The target is an acyl carrier protein from Actinomycetes.

Target sequence: MNKTDVVAVIIEELGARGCHLSGADLESDLIGAGMNSVNLVRVLSSLENRFDIEFDSSGFFTRPVTIARLEAEITSRVG

Starting nanobody binder, numbered sequentially along the chain: QVQLVESGGGLVQAGGSLRLSCAASGSISSLSIMGWYRQAPGKQRELVAAIVAFSDPEYADSVKGRFTLSRDNAKNTVYLQMNSLKPEDTAVYYCNVERRGSYWGQGTQVTVSS

The predicted pose of the binder on its target:
């Protein structure tokens, strides 16, 4: 699975929860783009199920959550 | 596994206040969503308020400005402060912990009389 495929899935899951972004928004802070933390965690859970991975919860929100960050973390865990 | 212990419900007059507590034990993380749902007779269970770790809570529109959710991360406990209660707030209130699945309390009755 390539980077473009992973990014597309992330964008799809964000859109399902009302956050409509594109490949131009890879570095946008998702909280700052209108996503609240509760809905963001639900997106994370959907991504975990969809890719069969688990994000590291330790200090998760101490750094901005971006599409680029999620893609990198997914890619490193998928294998 | 997560076990939930709820408290604080009861009967109160309109305009009054109640504080609900829910203590969670078991596997709780910074990605766990903790909060409260409610279900009135003949209606579907609806979100009241939810919070993730140290973030700002999410509220149902019907309770914004009147209810305040807070989380004590050291005790894995959430508190729902309910002010300016209305008869429409009458329901069974359920504590919920969500982390890829859901865990529910047994519910506590809140009754607001006019």
């Amino acid at each position: 699975m390539n980077k473009t495929d992973v990014v597309a899935v992330i964008i799809e899951e964000l859109g399902a929860r009302g956050c409509h972004l594109s490949g131009a928004d890879l570095e946008s802070d998702l909280i700052g783009a209108g996503m609240n933390s509760v809905n963001l965690v639900r997106v994370l859970s959907s991504l975990e199920n969809r890719f069969d991975i688990e994000f590291d919860s330790s200090g998760f929100f101490t750094r901005p959550v971006t599409i680029a960050r999620l893609e990198a973390e997914i890619t490193s865990r998928v294998g | 596994q997560v076990q939930l212990v709820e408290s604080g419900g009861g009967l109160v007059q309109a305009g009054g206040s109640l504080r609900l507590s829910c203590a969670a034990s078991g596997s709780i993380s910074s990605l766990s969503i903790m909060g409260w749902y409610r279900q009135a007779p003949g209606k579907q269970r609806e979100l009241v308020a939810a919070i993730v770790a140290f973030s700002d809570p999410e509220y149902a529109d019907s309770v914004k400005g009147r209810f305040t959710l807070s989380r004590d991360n050291a005790k894995n406990t959430v508190y729902l402060q309910m002010n300016s209660l209305k008869p429409e707030d009458t329901a069974v209130y359920y504590c919920n912990v969500e982390r890829r699945g859901s865990y529910w309390g047994q519910g506590t009755q809140v009754t607001v009389s006019s």

All structures and binding outcomes here are computed predictions, and none comes from an experiment.

## Step 1: S30A, E58D, R100H

In the starting binder, Ser30 of CDR1 hydrogen-bonds to the backbone of target Ser57, and Glu58 of CDR2 grazes target Asn36, Val38, Asn39 and Arg42. Arg100 of CDR3 packs against target Ser45 and Glu48, with a salt bridge to Glu48 and a hydrogen bond to Asn49.

The triple mutant is predicted to bind better and becomes the reference. Ala30 only brushes target Ser57 and Phe61, Asp58 settles against Val38, and His100 keeps the packing while hydrogen-bonding to Glu48. The shorter side chains may fit more closely, but no single mutation can be credited.

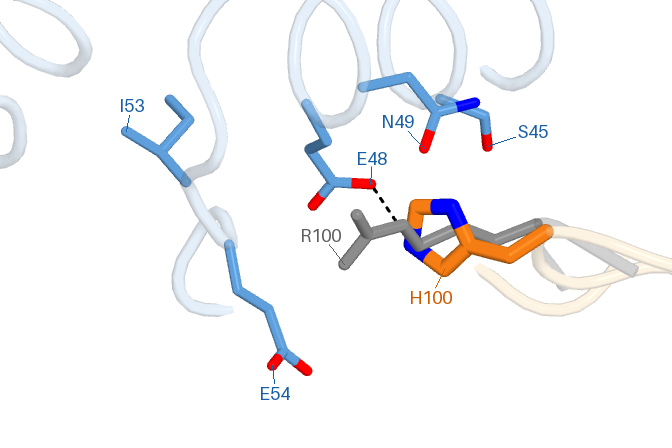
R100H beside target Ser45, Glu48 and Asn49, with the old side chain gray, the new one orange and target residues blue. Here and below, any dashes link polar atoms that lie close in one sampled model; the description keeps to bonds found in a majority of the models.

## Step 2: L31I, I33L, A50L, V52P

These mutations alter a hydrophobic cluster in CDR1 and CDR2. Binder Leu31 contacts target Val41, Ser57, Phe60 and Phe61, and Ile33 contacts Val38, Val41 and Arg42. Binder Ala50 rests on target Val38, and Val52 on Ser37, Val38, Val41 and Phe61.

The result is a large predicted loss, with no reliable binding pose. All the replacements are nonpolar, which suggests that shape also matters, and proline may distort CDR2.

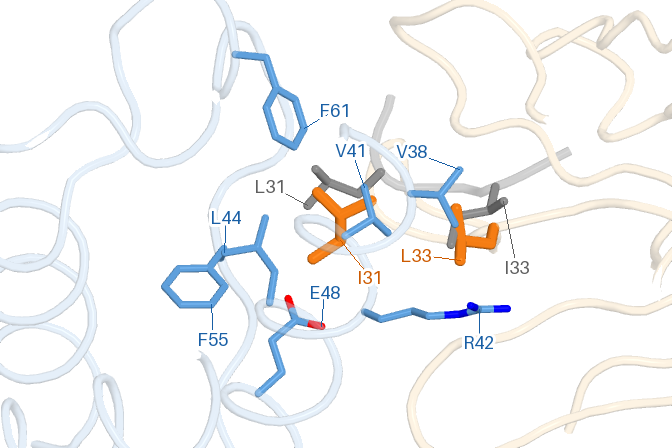
L31I and I33L near target Val38, Val41, Arg42 and Phe61.

## Step 3: S29R

Binder Ser29, in CDR1, makes only glancing contact with target Ser57. With arginine there, the design is predicted to bind far worse.

Arg29 forms a salt bridge with target Glu54, while binder Val52 loses its packing on target Ser37. Reaching the acid may shift the binder, and an exposed ion pair often repays little of the cost of shedding water.

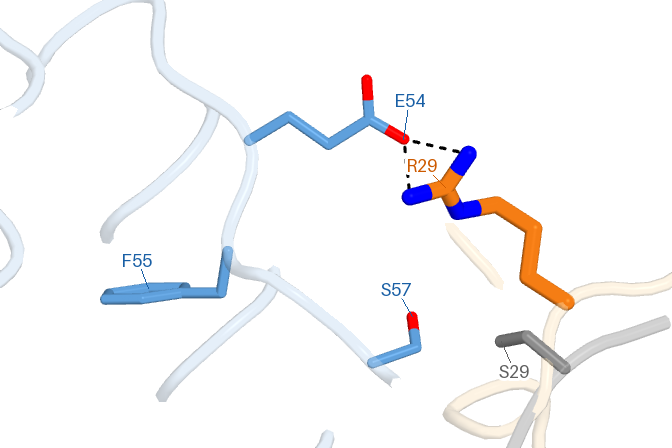
S29R with target Glu54, Phe55 and Ser57.

## Step 4: L31I, I33F, D58V

In the reference, Leu31 lies against target Val41, Ser57, Phe60 and Phe61. Binder Ile33 covers target Val38, Val41 and Arg42, and Asp58 also meets Val38.

A large predicted loss follows, and the binder cannot be placed with confidence. An aromatic ring at 33 may crowd the target helix, or isoleucine at 31 may fit poorly, but the effects are not separable.

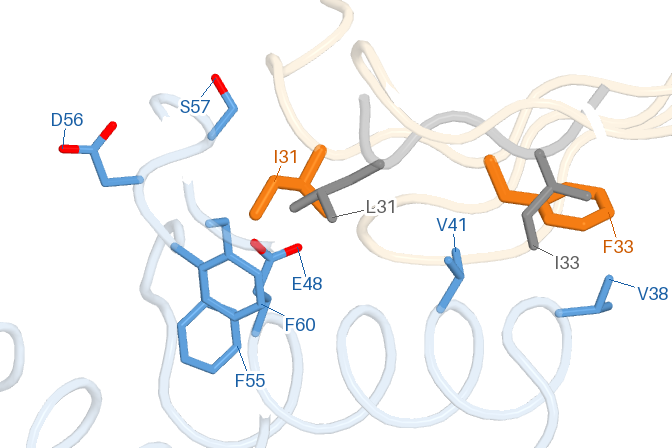
L31I and I33F near target Val38, Val41, Ser57 and Phe60.

## Step 5: L31V, A50V, S55H, H100N

Binder Leu31 sits against target Phe60, Phe61 and their neighbors, and Ala50 against Val38. Binder Ser55, in CDR2, hydrogen-bonds to target Ser37, while His100 packs on Ser45 and Glu48 and hydrogen-bonds to the latter.

This variant is predicted to bind much worse, and its pose is uncertain. Valine may be too short to reach the phenylalanines from position 31, although mutations in all three loops leave the cause open.

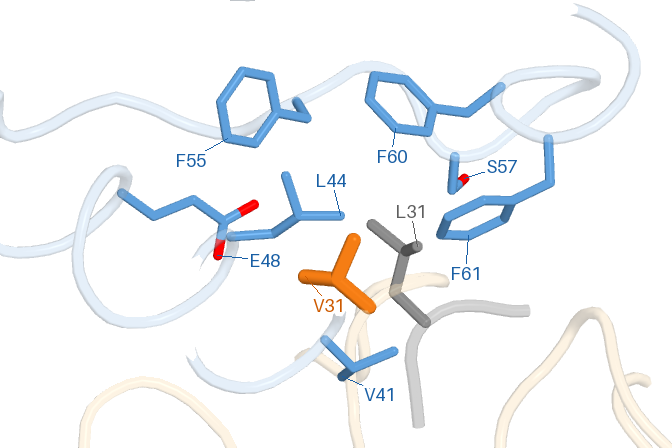
L31V among target Val41, Ser57, Phe60 and Phe61.

## Step 6: S29Q, L31I, V52K

Binder Ser29 just reaches target Ser57, whereas Leu31 and Val52 both press on target Val41 and Phe61.

The predicted loss is large, and no dependable pose emerges. Lys52 would put a charge on a mostly nonpolar surface, a plausible penalty, though L31I or S29Q could contribute.

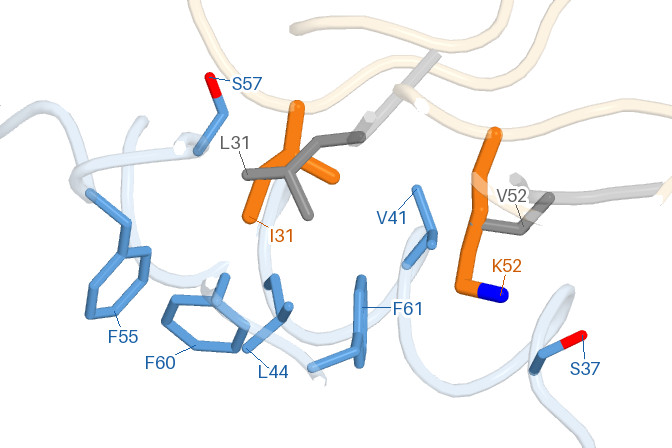
L31I and V52K near target Ser37, Val41, Phe60 and Phe61.

## Step 7: A50M, I51Y, V52W

All three positions are in CDR2. Binder Ala50 packs on target Val38, Ile51 skims it, and Val52 spans Ser37, Val38, Val41 and Phe61. The mutant is predicted to bind far worse.

Trp52 hydrogen-bonds to target Ser37 and packs on Ser37 and Val38, but no longer on Val41 or Phe61. Met50 hardly meets Val38, Tyr51 has no lasting contact, and Asp58 leaves Val38. Binder Ala53 gains packing on target Phe61, and His100 a backbone hydrogen bond with Ser45. The added bulk probably displaces the loop from its close fit.

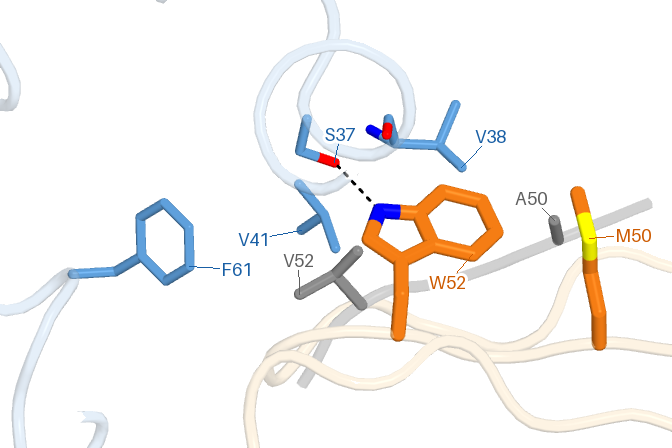
V52W and A50M against target Ser37, Val38, Val41 and Phe61.

## Step 8: A50G, E98M, R99K, H100G

In CDR3, binder Glu98 forms a salt bridge with target Arg42, and Arg99 forms one with Glu48. Binder His100 contacts target Ser45 and Glu48, while Ala50 in CDR2 touches Val38.

Together the mutations give a large predicted loss and no credible pose. Methionine cannot form the ion pair, and the glycines remove side-chain packing, so several anchors probably weaken at once.

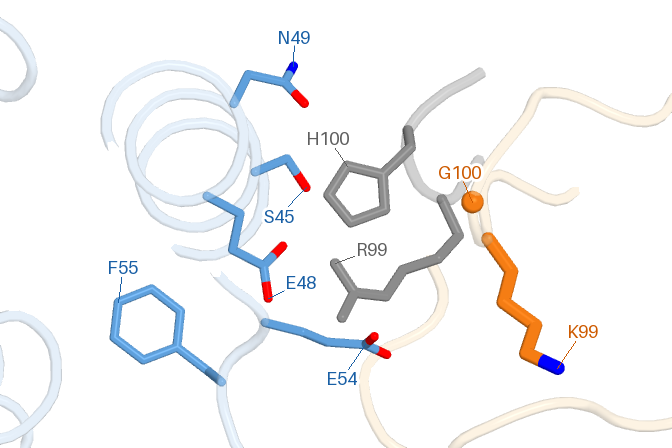
H100G and R99K, laid onto the earlier design's pose, near target Ser45, Glu48 and Asn49.

## Step 9: D58N, E98D, R99K

Binder Asp58 rests on target Val38, while Glu98 and Arg99 pair with target Arg42 and Glu48, respectively.

The design is predicted to bind much worse, with its placement unresolved. Both CDR3 charges are preserved, so reach and geometry may matter: aspartate is shorter than glutamate, and lysine lacks arginine's broad guanidinium group. An effect of D58N cannot be excluded.

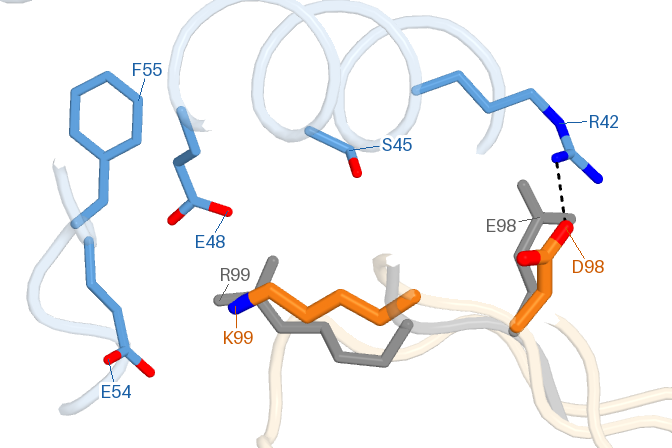
R99K and E98D near target Arg42, Ser45 and Glu48.

## Step 10: V52N

Binder Val52 nestles among target Ser37, Val38, Val41 and Phe61. This mutation alone produces a large predicted loss and leaves the pose undetermined.

Asparagine is close to valine in size, but its amide needs hydrogen-bond partners that the target's valines and phenylalanine cannot readily supply. Position 52 appears to need a nonpolar side chain.

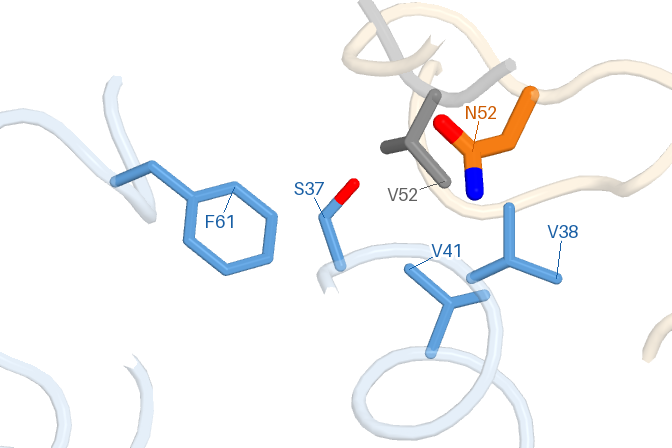
V52N surrounded by target Ser37, Val38, Val41 and Phe61.

## Step 11: R99K

Here the mutation of binder Arg99, which forms a salt bridge with target Glu48, is made by itself. The variant is predicted to bind worse.

Lys99 holds no stable contact with the target, and new packing of binder Leu31 on target Leu44 does not compensate. Positive charge alone seems insufficient, probably because arginine's length and flat hydrogen-bonding group suit this carboxylate.

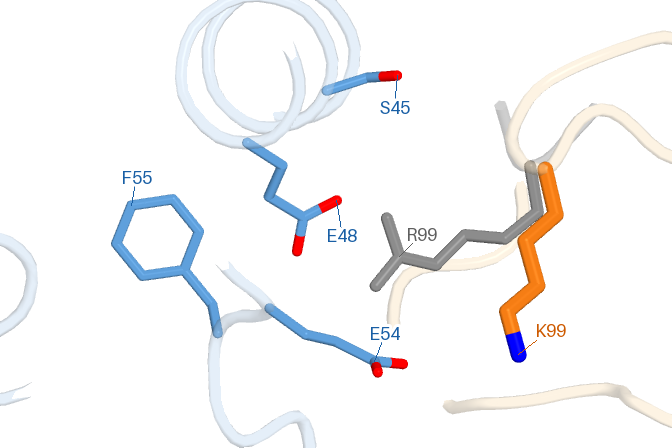
R99K near target Ser45, Glu48 and Glu54.

## Step 12: S55Q

Binder Ser55 hydrogen-bonds to Ser37 in the target helix. Glutamine in its place brings a predicted gain, and this design becomes the reference.

Gln55 gives up the hydrogen bond and packs on target Ser37 and Phe61, while binder Ala50 and Asp58 lose their packing on Val38. The longer side chain probably helps by covering more of the edge of the nonpolar patch.

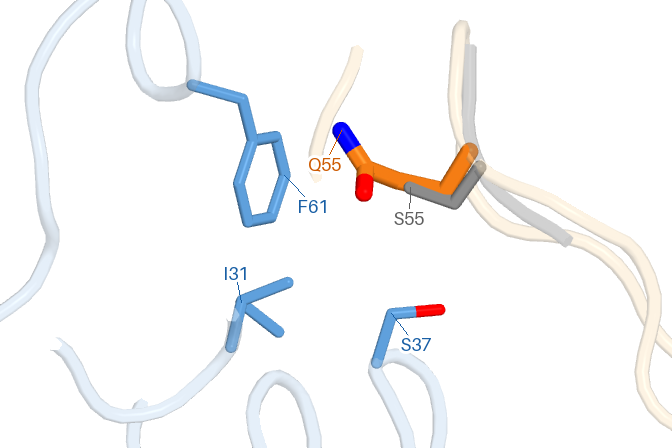
S55Q beside target Ile31, Ser37 and Phe61.

## Step 13: L31T, I33L, I51V, V52I

In the current reference, Leu31 contacts target Ser57, Phe60 and Phe61, and Ile33 contacts Val38, Val41 and Arg42. Binder Ile51 brushes target Val38, and Val52 packs on Val38, Val41 and Phe61.

The outcome is a large predicted loss, without a trustworthy pose. Threonine shortens position 31 and brings a hydroxyl toward aromatic rings, while the other mutations reshape the neighboring packing. Any of these could be responsible.

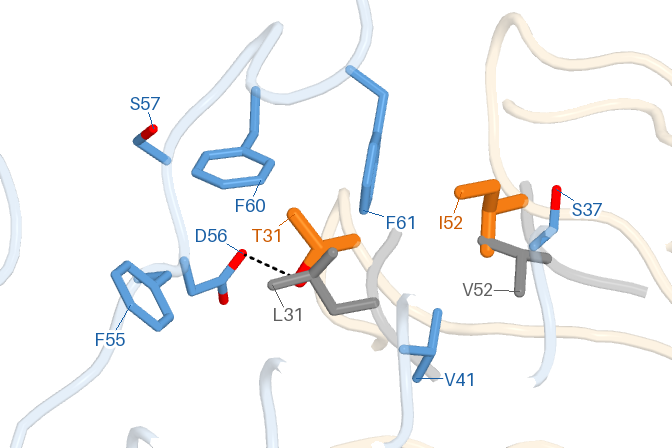
L31T and V52I near target Val41, Ser57, Phe60 and Phe61.

## Step 14: S29T, A30V, A50L, F54G

These binder positions contribute little direct contact. Ser29 grazes target Ser57, Ala30 grazes Ser57 and Phe61, Ala50 grazes Val38, and Phe54 has no consistent partner. The mutant is predicted to bind better and is carried forward as the reference.

Thr29 now packs on target Ser57, Val30 on Ser57 and Phe61, and Leu50 on Val38. Gly54 makes no steady contact, and Gln55 loses its packing on Phe61. Larger side chains probably fill gaps around the central cluster, though their individual shares are unknown. Since A50L also appears in step 2, the predicted loss there may stem from its companion mutations.

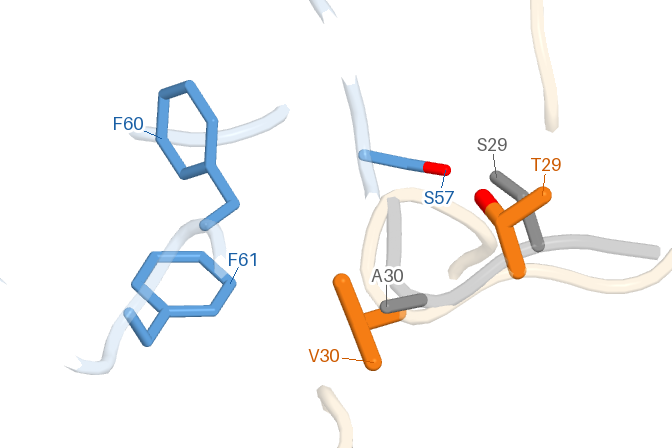
A30V and S29T against target Ser57, Phe60 and Phe61.

## Step 15: V30I, D58Y, E98W, H100K

Binder Val30 packs on target Ser57 and Phe61, Asp58 now hydrogen-bonds to Asn36, and Glu98 pairs with Arg42. Binder His100 packs on target Ser45 and Glu48 and hydrogen-bonds to Glu48 and Asn49.

This combination is predicted to bind far worse. Ile30 trades target Phe61 for Phe60, Thr29 comes off Ser57, and Tyr58 merely skims Val38. Trp98 lies on target Arg42 and Ser45, while Lys100 packs on Glu48 and forms a salt bridge with it. The new contacts apparently cannot replace the Arg42 ion pair and the lost hydrogen bonds.

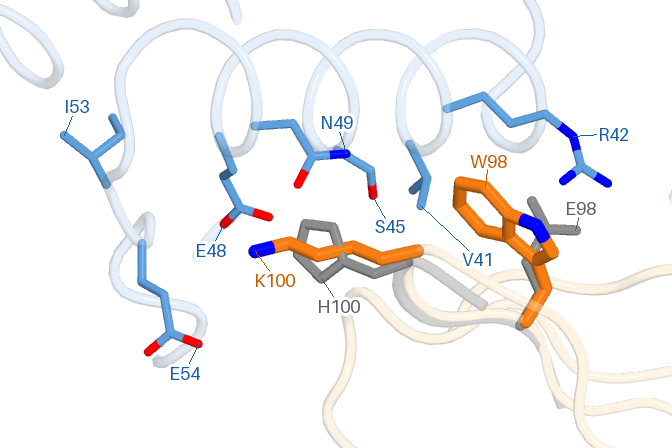
H100K and E98W along target Arg42, Ser45, Glu48 and Asn49.

## Step 16: T29P, V30I, D56E, D58E

Binder Thr29 and Val30 both rest on target Ser57, with Val30 also on Phe61. Binder Asp56 lightly touches target Ser37, and Asp58 hydrogen-bonds to Asn36. The mutations cause a large predicted loss.

Pro29 loses steady contact, and Ile30 only brushes target Ser57. Glu56 still grazes Ser37, and Glu58 packs on Asn36 without the hydrogen bond. Binder Leu31 gains packing on target Leu44, and Gln55 on Phe61, but the loosening of positions 29 and 30 probably outweighs this.

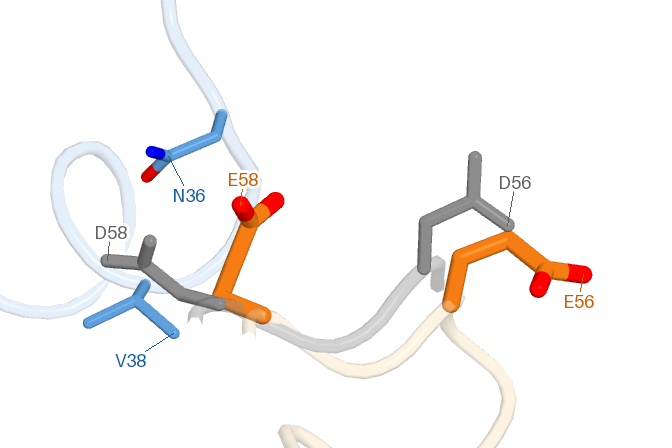
D58E and D56E near target Asn36 and Val38.

## Step 17: R99G

Binder Arg99 hydrogen-bonds to target Ser45 and keeps its salt bridge with Glu48. With the side chain removed, the design is predicted to bind worse.

Gly99 has no persistent contact. Neighboring His100 also loses its packing on target Ser45 and Glu48 and its hydrogen bond to Glu48, moving against Glu54 instead. As with lysine in step 11, the Glu48 pairing disappears, and glycine's flexibility may additionally unsettle CDR3.

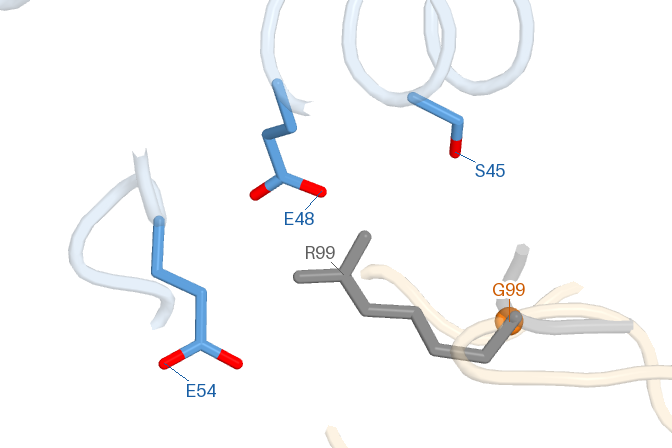
R99G near target Ser45, Glu48 and Glu54.

## What the predictions favor

The best design is the reference from step 14, which carries S29T, S30V, A50L, F54G, S55Q, E58D and R100H. It is predicted to bind far better than the starting nanobody, with a confidently modelled interface.

Final sequence: QVQLVESGGGLVQAGGSLRLSCAASGSITVLSIMGWYRQAPGKQRELVALIVAGQDPDYADSVKGRFTLSRDNAKNTVYLQMNSLKPEDTAVYYCNVERHGSYWGQGTQVTVSS

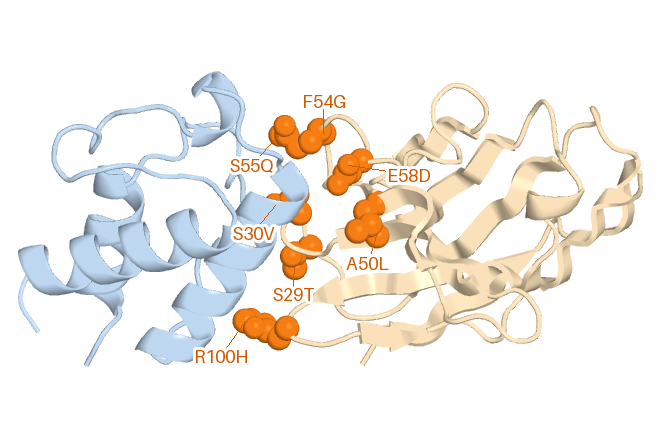
The whole final complex, with the target pale blue, the binder pale orange and the side chains that differ from the start as orange spheres.

The predictions favor a closely fitted hydrophobic center, with binder Leu31 on target Phe60 and Phe61, Ile33 on Val38 and Val41, and Val52 bridging those valines and Phe61. Every variant that alters these positions shows a large predicted loss, although only V52N is tested alone.

Around this center, they favor modest additions: binder Thr29 and Val30 against target Ser57, Leu50 against Val38, and Gln55 against Ser37. Of these, only Gln55 has an isolated predicted gain. The short Asp58 supplies a hydrogen bond to target Asn36.

Along the charged part of the target helix, they favor binder Glu98 opposite Arg42, Arg99 opposite Glu48, and His100 packed on Ser45 with hydrogen bonds to Glu48 and Asn49. The changes to avoid are polar or bulky residues at 52, lysine or glycine at 99, arginine at 29, and reshaping several central side chains at once.